User: The target is an integral membrane protein, or possibly one domain of it: MNILHLVCCFFGGAFLANAVPHLVSGLRGEPFQTPFAKPPGRGLSSSTVNVVWGVVNLAIGYALLGRIGRFDLMRTADAASLGLGVLAIGLFLARHFGALHGGNAPERP

The starting design is an 86-residue minibinder: SLLERALRVFEEFARELEEEREEAEDPESIAFLEFAAEQFAAPFMRVMYRGMFVFLFLGVGGNPEEAKRPLREFLRFFSDFGELLN

A model of the two together, with the target as the first chain:
């Protein structure tokens, strides 16, 4: 079992998933949280910064899956690891941004 | 357990960066170490870095320095990238 390979697949998935909200925000012309705003992860960065950061996340995901990890979709372990990375970051971001944007309480007061 | 050891080593790494920050005198080190301090002070970001470290630690067979190096490089990249954006 190659633990490091699976770790790369996991982070590849996580970075690809993290790219989505930044790209969506940026393409919609909306500000969104980034690690570079103050406070990190809560402060807002411009739509342009979010597009750039989203693309950087895609590039990191590509490097982890294609250049370093050699991700193979036909291998169940690779696909599962990537999927868990997507799920882990997705759940974590949903809770964090849900707290900032009201998504954790979908019913209106 | 391996998880408990990973968490302790992560906290050790965070303390090491804080000590480096207190001693740093050159502008490039100060900028990087202040960026890292801000990241670790933000609860959301700290949880993210902690999770990342646990997987790195597992991936390198539990070697503290081999796990710390990639995280430091990641923080350095983020710091440099943030300077470019601002």

What is the site like?

Advisor: It combines largely hydrophobic target helices with a loop that includes Pro35, Phe36, Lys38, Pro40 and Arg42. The starting binder cannot be placed on it with confidence. All structures and binding effects described here are computed predictions, not laboratory measurements.

User: What does F44Y do in the binder's third helix?

Advisor: It is predicted to be neutral. Tyr44 lies against target Phe92 and His96, but the start offers no reliable pose for comparison. The starting sequence remains the working design.

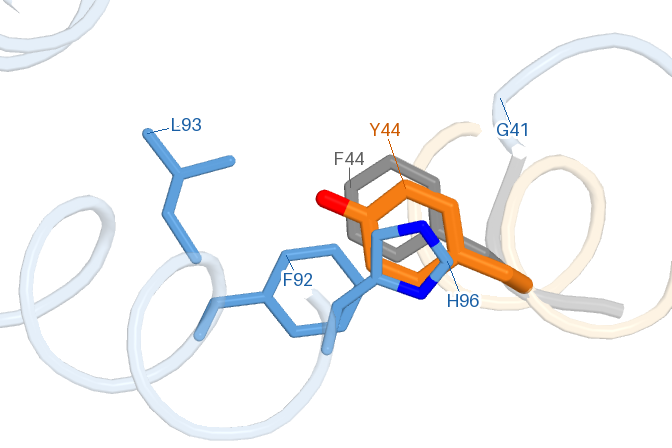
F44Y is shown with the old side chain gray, the new one orange, and target Gly41, Phe92, Leu93 and His96 blue. The close-ups each come from a single predicted structure, whose polar contacts are dashed; the text counts only contacts that most of the models share.

User: And F78M, in the fourth helix?

Advisor: Predicted binding is greatly improved. The binder now has a defined position, with Met78 against target Pro35, Phe36 and Trp53. A flexible methionine may fit among these rings where a rigid phenylalanine cannot. This candidate becomes the working design.

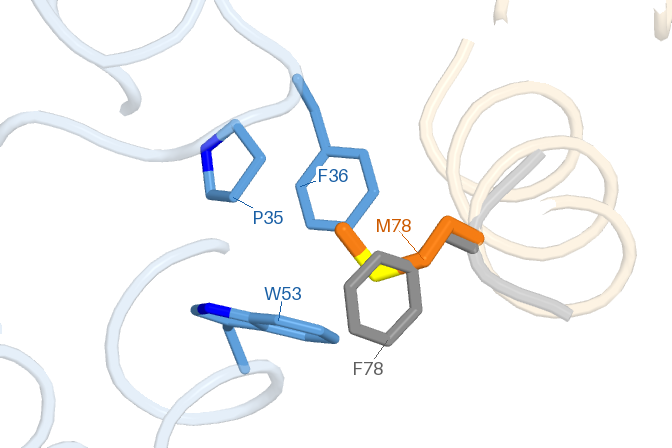
F78M is shown beside target Pro35, Phe36 and Trp53.

User: How does M52V/F81M compare with that?

Advisor: Predicted binding is essentially unchanged. In the third helix, Val52 meets target Phe11 as methionine does. In the fourth, Met81 keeps target Phe36, Trp53 and Val56 but loses Val52. Binder Leu85 picks up Val52, binder Phe77 reaches target Ile60, and binder Asn86 hydrogen-bonds to the target's Phe36 backbone. These gains may offset the loss. Neither swap is kept.

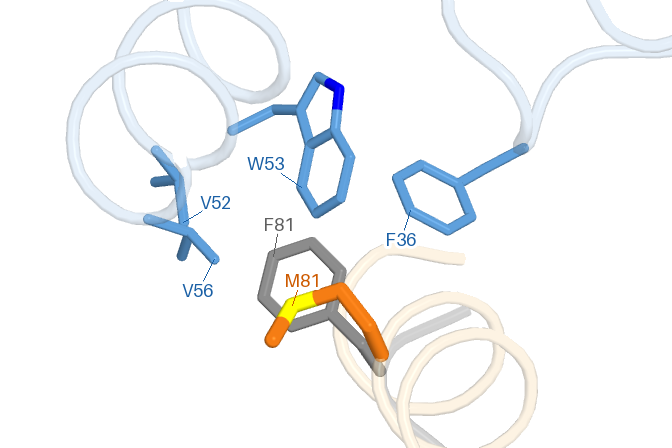
F81M is shown with target Phe36, Val52, Trp53 and Val56.

User: What about M45Y/L85F?

Advisor: The pair is predicted to be strongly deleterious. Tyr45, in the third helix, retains target Pro35 and Pro40 and adds Gly41. Phe85, in the fourth, keeps target Val49 but trades Phe36 for Val52, while binder Ala42 loses target Pro40. The larger rings may disturb the fit against the loop, though neither can be blamed individually. Both are dropped.

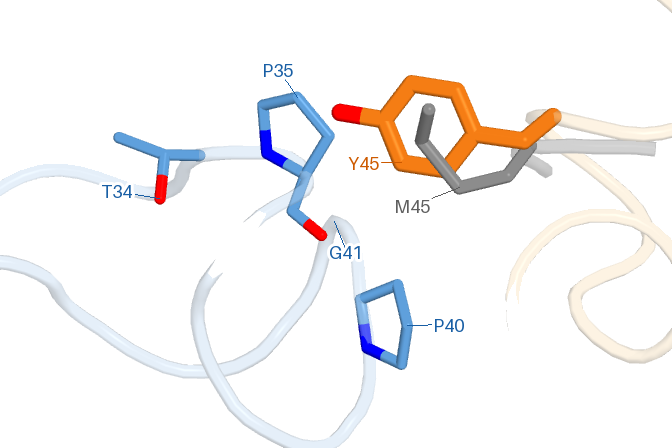
M45Y appears beside target Thr34, Pro35, Pro40 and Gly41.

User: What happens with F77I?

Advisor: Predicted binding is reduced. Phe77 reaches from the binder's fourth helix to target Val56, whereas Ile77 makes no consistent contact. Isoleucine is also hydrophobic but is probably too short to span the gap, so Phe77 stays.

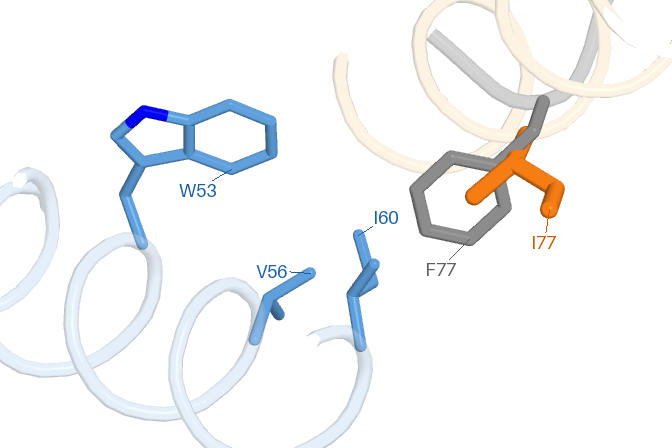
F77I is drawn with target Trp53, Val56 and Ile60.

User: And the same swap in the third helix, F55I?

Advisor: This one is predicted to be beneficial. Phe55 contacts target Phe10 and Phe11; Ile55 holds both and adds Val7. Its compact, branched shape may nest better between neighbouring turns of the target helix. Ile55 joins Met78 in the working design.

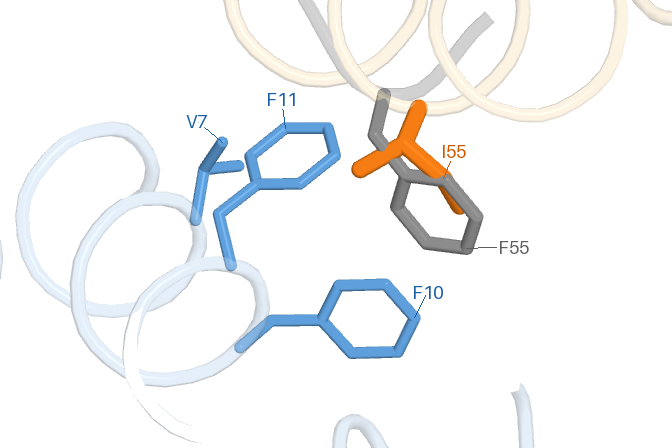
F55I is shown with target Val7, Phe10 and Phe11.

User: How does E38R/F81Y fare?

Advisor: Predicted binding is sharply reduced. Glu38, in the binder's second helix, forms a salt bridge with target Lys38. Arginine reverses the charge, loses that pairing and only grazes target Pro40. Meanwhile, Tyr81 keeps target Val56 but loses Phe36, Val52 and Trp53. Either swap could be responsible, and neither is carried forward.

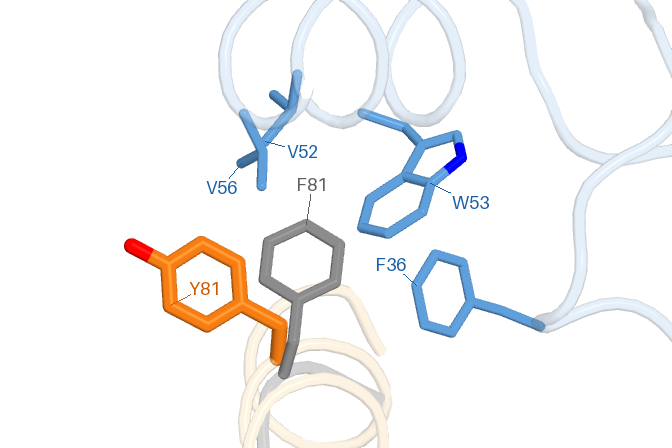
The F81Y swap of this pair is shown with target Phe36, Val52, Trp53 and Val56.

User: What does G59A/F81L do?

Advisor: It is predicted to be strongly deleterious. In the working design, Gly59 of the third helix lightly brushes target Ile3, Leu4 and Val7, and Phe81 sits among target Phe36, Val52, Trp53 and Val56. The candidate has no dependable placement, so its contacts cannot be read. An added methyl at position 59 might crowd the target helix, but the pair does not isolate that effect. It is set aside.

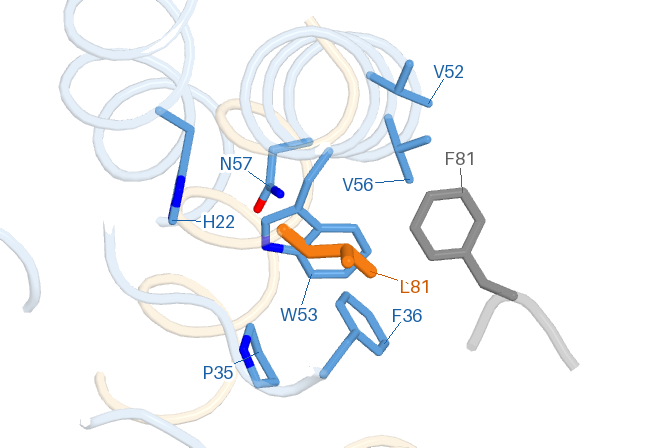
F81L is laid onto the earlier design's pose, with target residues including Phe36, Val52, Trp53 and Val56.

User: What about M52L/I55L?

Advisor: Predicted binding is much reduced. Leu52 preserves the contact with target Phe11, but Leu55 loses Val7 while keeping Phe10 and Phe11. Binder Leu56 also loses Phe11, although binder Phe44 gains target Leu93. This patch seems sensitive to side-chain shape, though the two effects cannot be separated. Met52 and Ile55 stay.

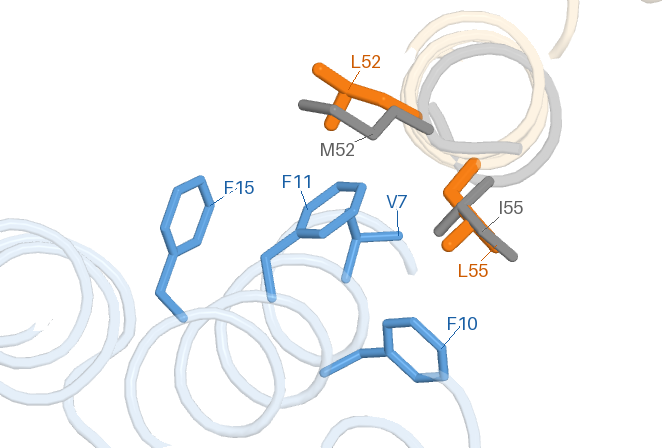
M52L/I55L is drawn with target Val7, Phe10, Phe11 and Phe15.

User: And F74I, in the fourth helix?

Advisor: The swap is predicted to be strongly deleterious. Phe74 rests against target Phe15, while Ile74 finds no lasting partner. A new contact between binder Phe44 and target Leu93 does not make up for it. As at position 77, the ring's reach probably matters, and phenylalanine is retained.

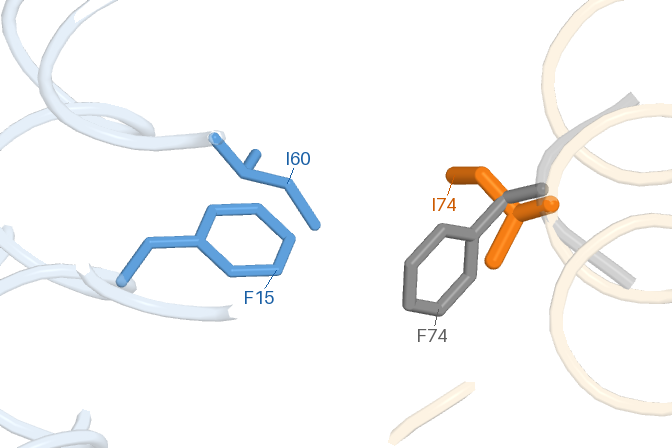
F74I appears with target Phe15 and Ile60.

User: What does F81Y do alone?

Advisor: Predicted binding is greatly reduced. Tyr81 keeps phenylalanine's contacts with target Phe36, Val52, Trp53 and Val56 and adds a hydrogen bond to the Trp53 backbone. Binder Phe44 again gains target Leu93. These contacts do not explain the result. One possibility is that burying a hydroxyl among hydrophobic residues costs more than the bond returns. The swap is not kept.

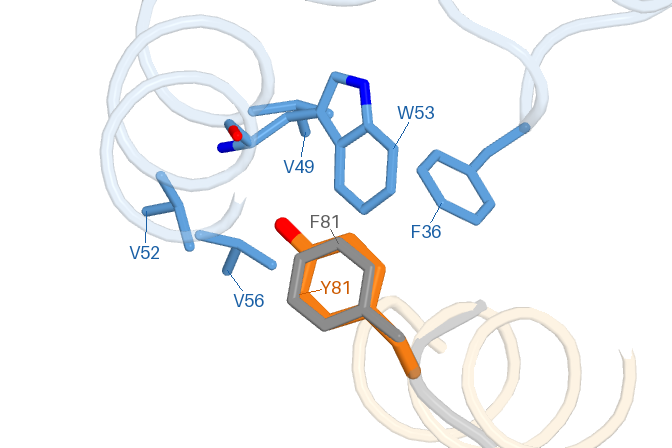
F81Y is shown with target Phe36, Val49, Val52, Trp53 and Val56.

User: How about A42W/G82I?

Advisor: This candidate is predicted to be highly deleterious. Ala42, in a binder loop, contacts target Pro40; Trp42 extends to Pro35, Gly41 and His96 as well. In the fourth helix, Ile82 presses on target Phe36, which glycine only skims.

The whole binder shifts. Its Gln39 gains target Phe36, and its Phe44 exchanges target His96 for Asn18 and Ile89. Binder Met45 and Val47 lose target Pro40 and Phe92, respectively. The added bulk plausibly displaces the binder, and both swaps are dropped.

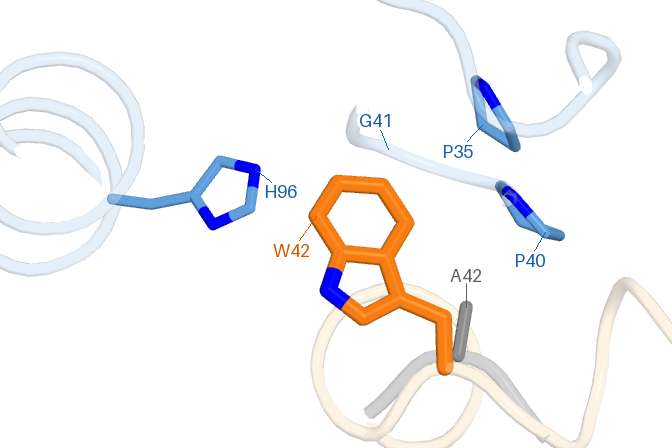
A42W is shown with target Pro35, Pro40, Gly41 and His96, with the old binder laid onto the new pose.

User: What happens with F44D/F81L?

Advisor: Predicted binding is improved. Phe44 lies against target Phe92 and His96. Asp44 gives up Phe92, stays against His96 and hydrogen-bonds to it, and forms a salt bridge with target Arg42. Leu81 keeps target Phe36, Trp53 and Val56, leaving Val52 to binder Leu85, and binder Gln39 gains target Pro40.

Aspartate plausibly suits this polar patch while leucine keeps the other hydrophobic, but neither earns the credit alone. Both enter the working design. Leucine's acceptability here also casts suspicion on Ala59 in G59A/F81L.

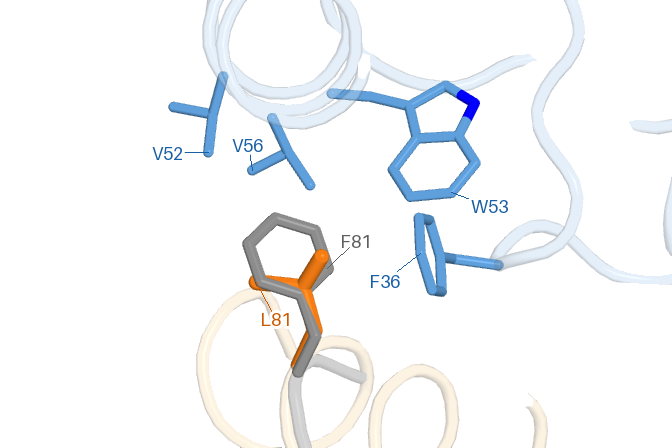
F81L is drawn with target Phe36, Val52, Trp53 and Val56.

User: What does D44S do from there?

Advisor: It is predicted to be neutral. Ser44 loses the salt bridge to target Arg42 but keeps both the packing and the hydrogen bond with His96. That suggests the charge is dispensable when a small polar residue still engages the histidine. Asp44 stays.

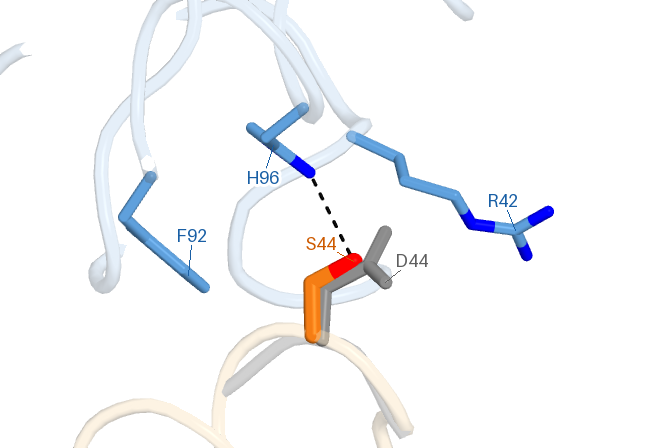
D44S is shown with target Arg42, Phe92 and His96.

User: And Q39W, in the second helix?

Advisor: Predicted binding is sharply reduced. Gln39 hydrogen-bonds to the backbone of target Pro35 and rests on Pro40, whereas Trp39 merely brushes both. Binder Ala42, Met45 and Met78 lose target Pro40, Pro35 and Phe36, respectively, while binder Glu38, Met45 and Phe74 gain target Pro40, Phe92 and Trp53. The large indole may fit poorly beside the loop. Gln39 is retained.

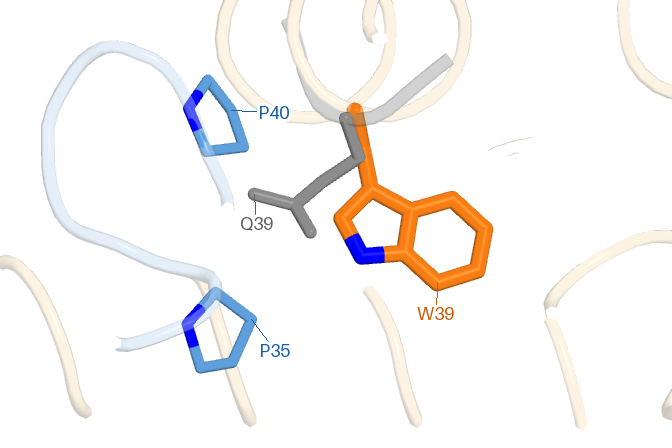
Q39W appears beside target Pro35 and Pro40.

User: What about Q39F?

Advisor: Predicted binding is about unchanged. Phe39 loses the hydrogen bond but stays against target Pro40. Binder Phe35, Glu38 and Asp44 gain target Pro35, Pro40 and Phe92, respectively, while binder Ala42, Val47 and Met78 lose target Pro40, Phe92 and Phe36. The missing hydrogen bond alone is therefore unlikely to explain tryptophan's result. The working design stays as it is.

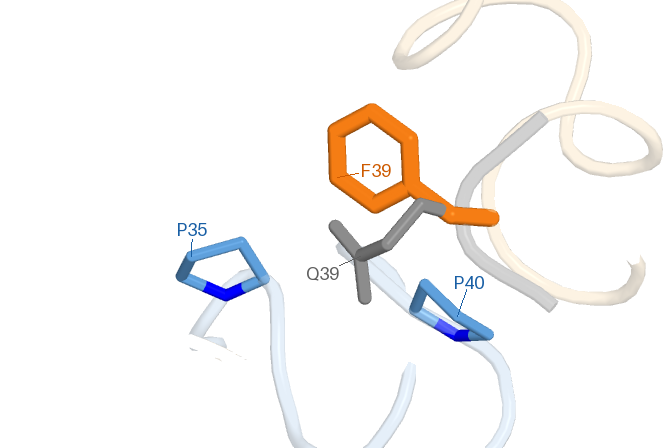
Q39F is drawn with target Pro35 and Pro40.

User: How does F40L fare?

Advisor: The swap is predicted to be neutral. Neither side chain at this second-helix position makes a persistent target contact, which probably explains the tolerance. Binder Gln39 loses its contact with target Pro40 at no evident cost. Phe40 stays.

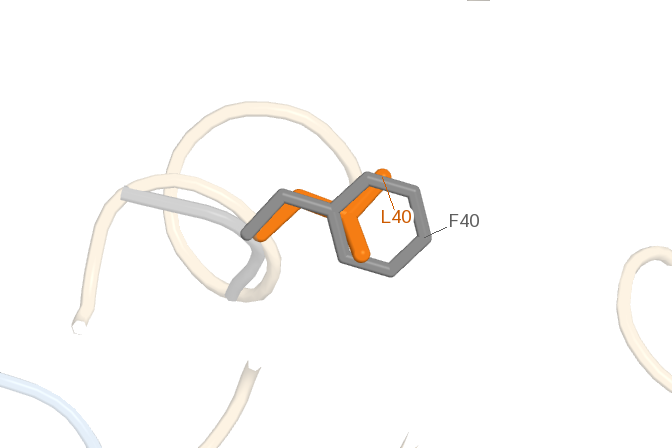
F40L is shown with no target residue near enough to draw.

User: Which design ranks highest overall?

Advisor: The one carrying F44D/F55I/F78M/F81L. Its predicted binding is greatly improved over the start, and its interface is modelled with confidence.

Its sequence is: SLLERALRVFEEFARELEEEREEAEDPESIAFLEFAAEQFAAPDMRVMYRGMFVILFLGVGGNPEEAKRPLREFLRFMSDLGELLN

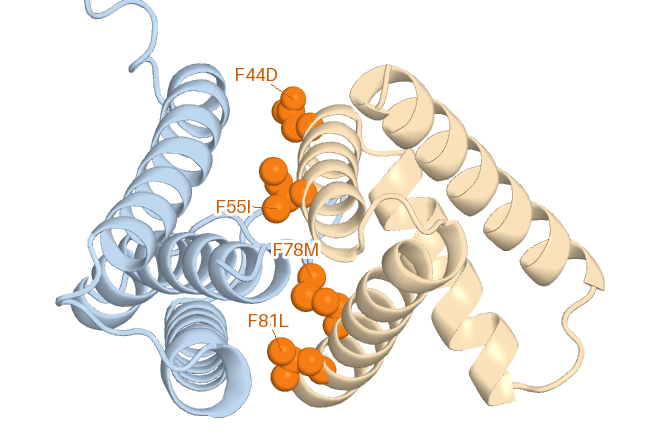
The whole complex has the target in pale blue and the binder in pale orange, with side chains that differ from the start as orange spheres.

User: What does this target want from a binder?

Advisor: The predictions favor hydrophobic side chains of particular shapes. On the binder's fourth helix, that means flexible Met78 against target Pro35, Phe36 and Trp53, the clearest single gain. Position 81 accepts leucine, phenylalanine or methionine in the combinations seen, with Leu85 alongside covering target Phe36, Val49 and Val52. Phenylalanines at 74 and 77 supply the reach to target Phe15 and Val56.

On the third helix, they favor branched Ile55 against target Val7, Phe10 and Phe11, supported by binder Met52 and Leu56. Binder Val47 and Met48 cover target Phe92, and binder Met45 lies along the target loop. Polar contacts complete the interface: aspartate or serine at 44 meets target His96, binder Glu38 pairs with target Lys38, and binder Gln39 meets the loop backbone, though phenylalanine is tolerated there.

The predictions disfavor tyrosine at 81, isoleucine at 74 or 77, and tryptophan at 39. Paired swaps also suggest caution with added bulk at 42, 45, 59, 82 and 85, and with leucine at both 52 and 55.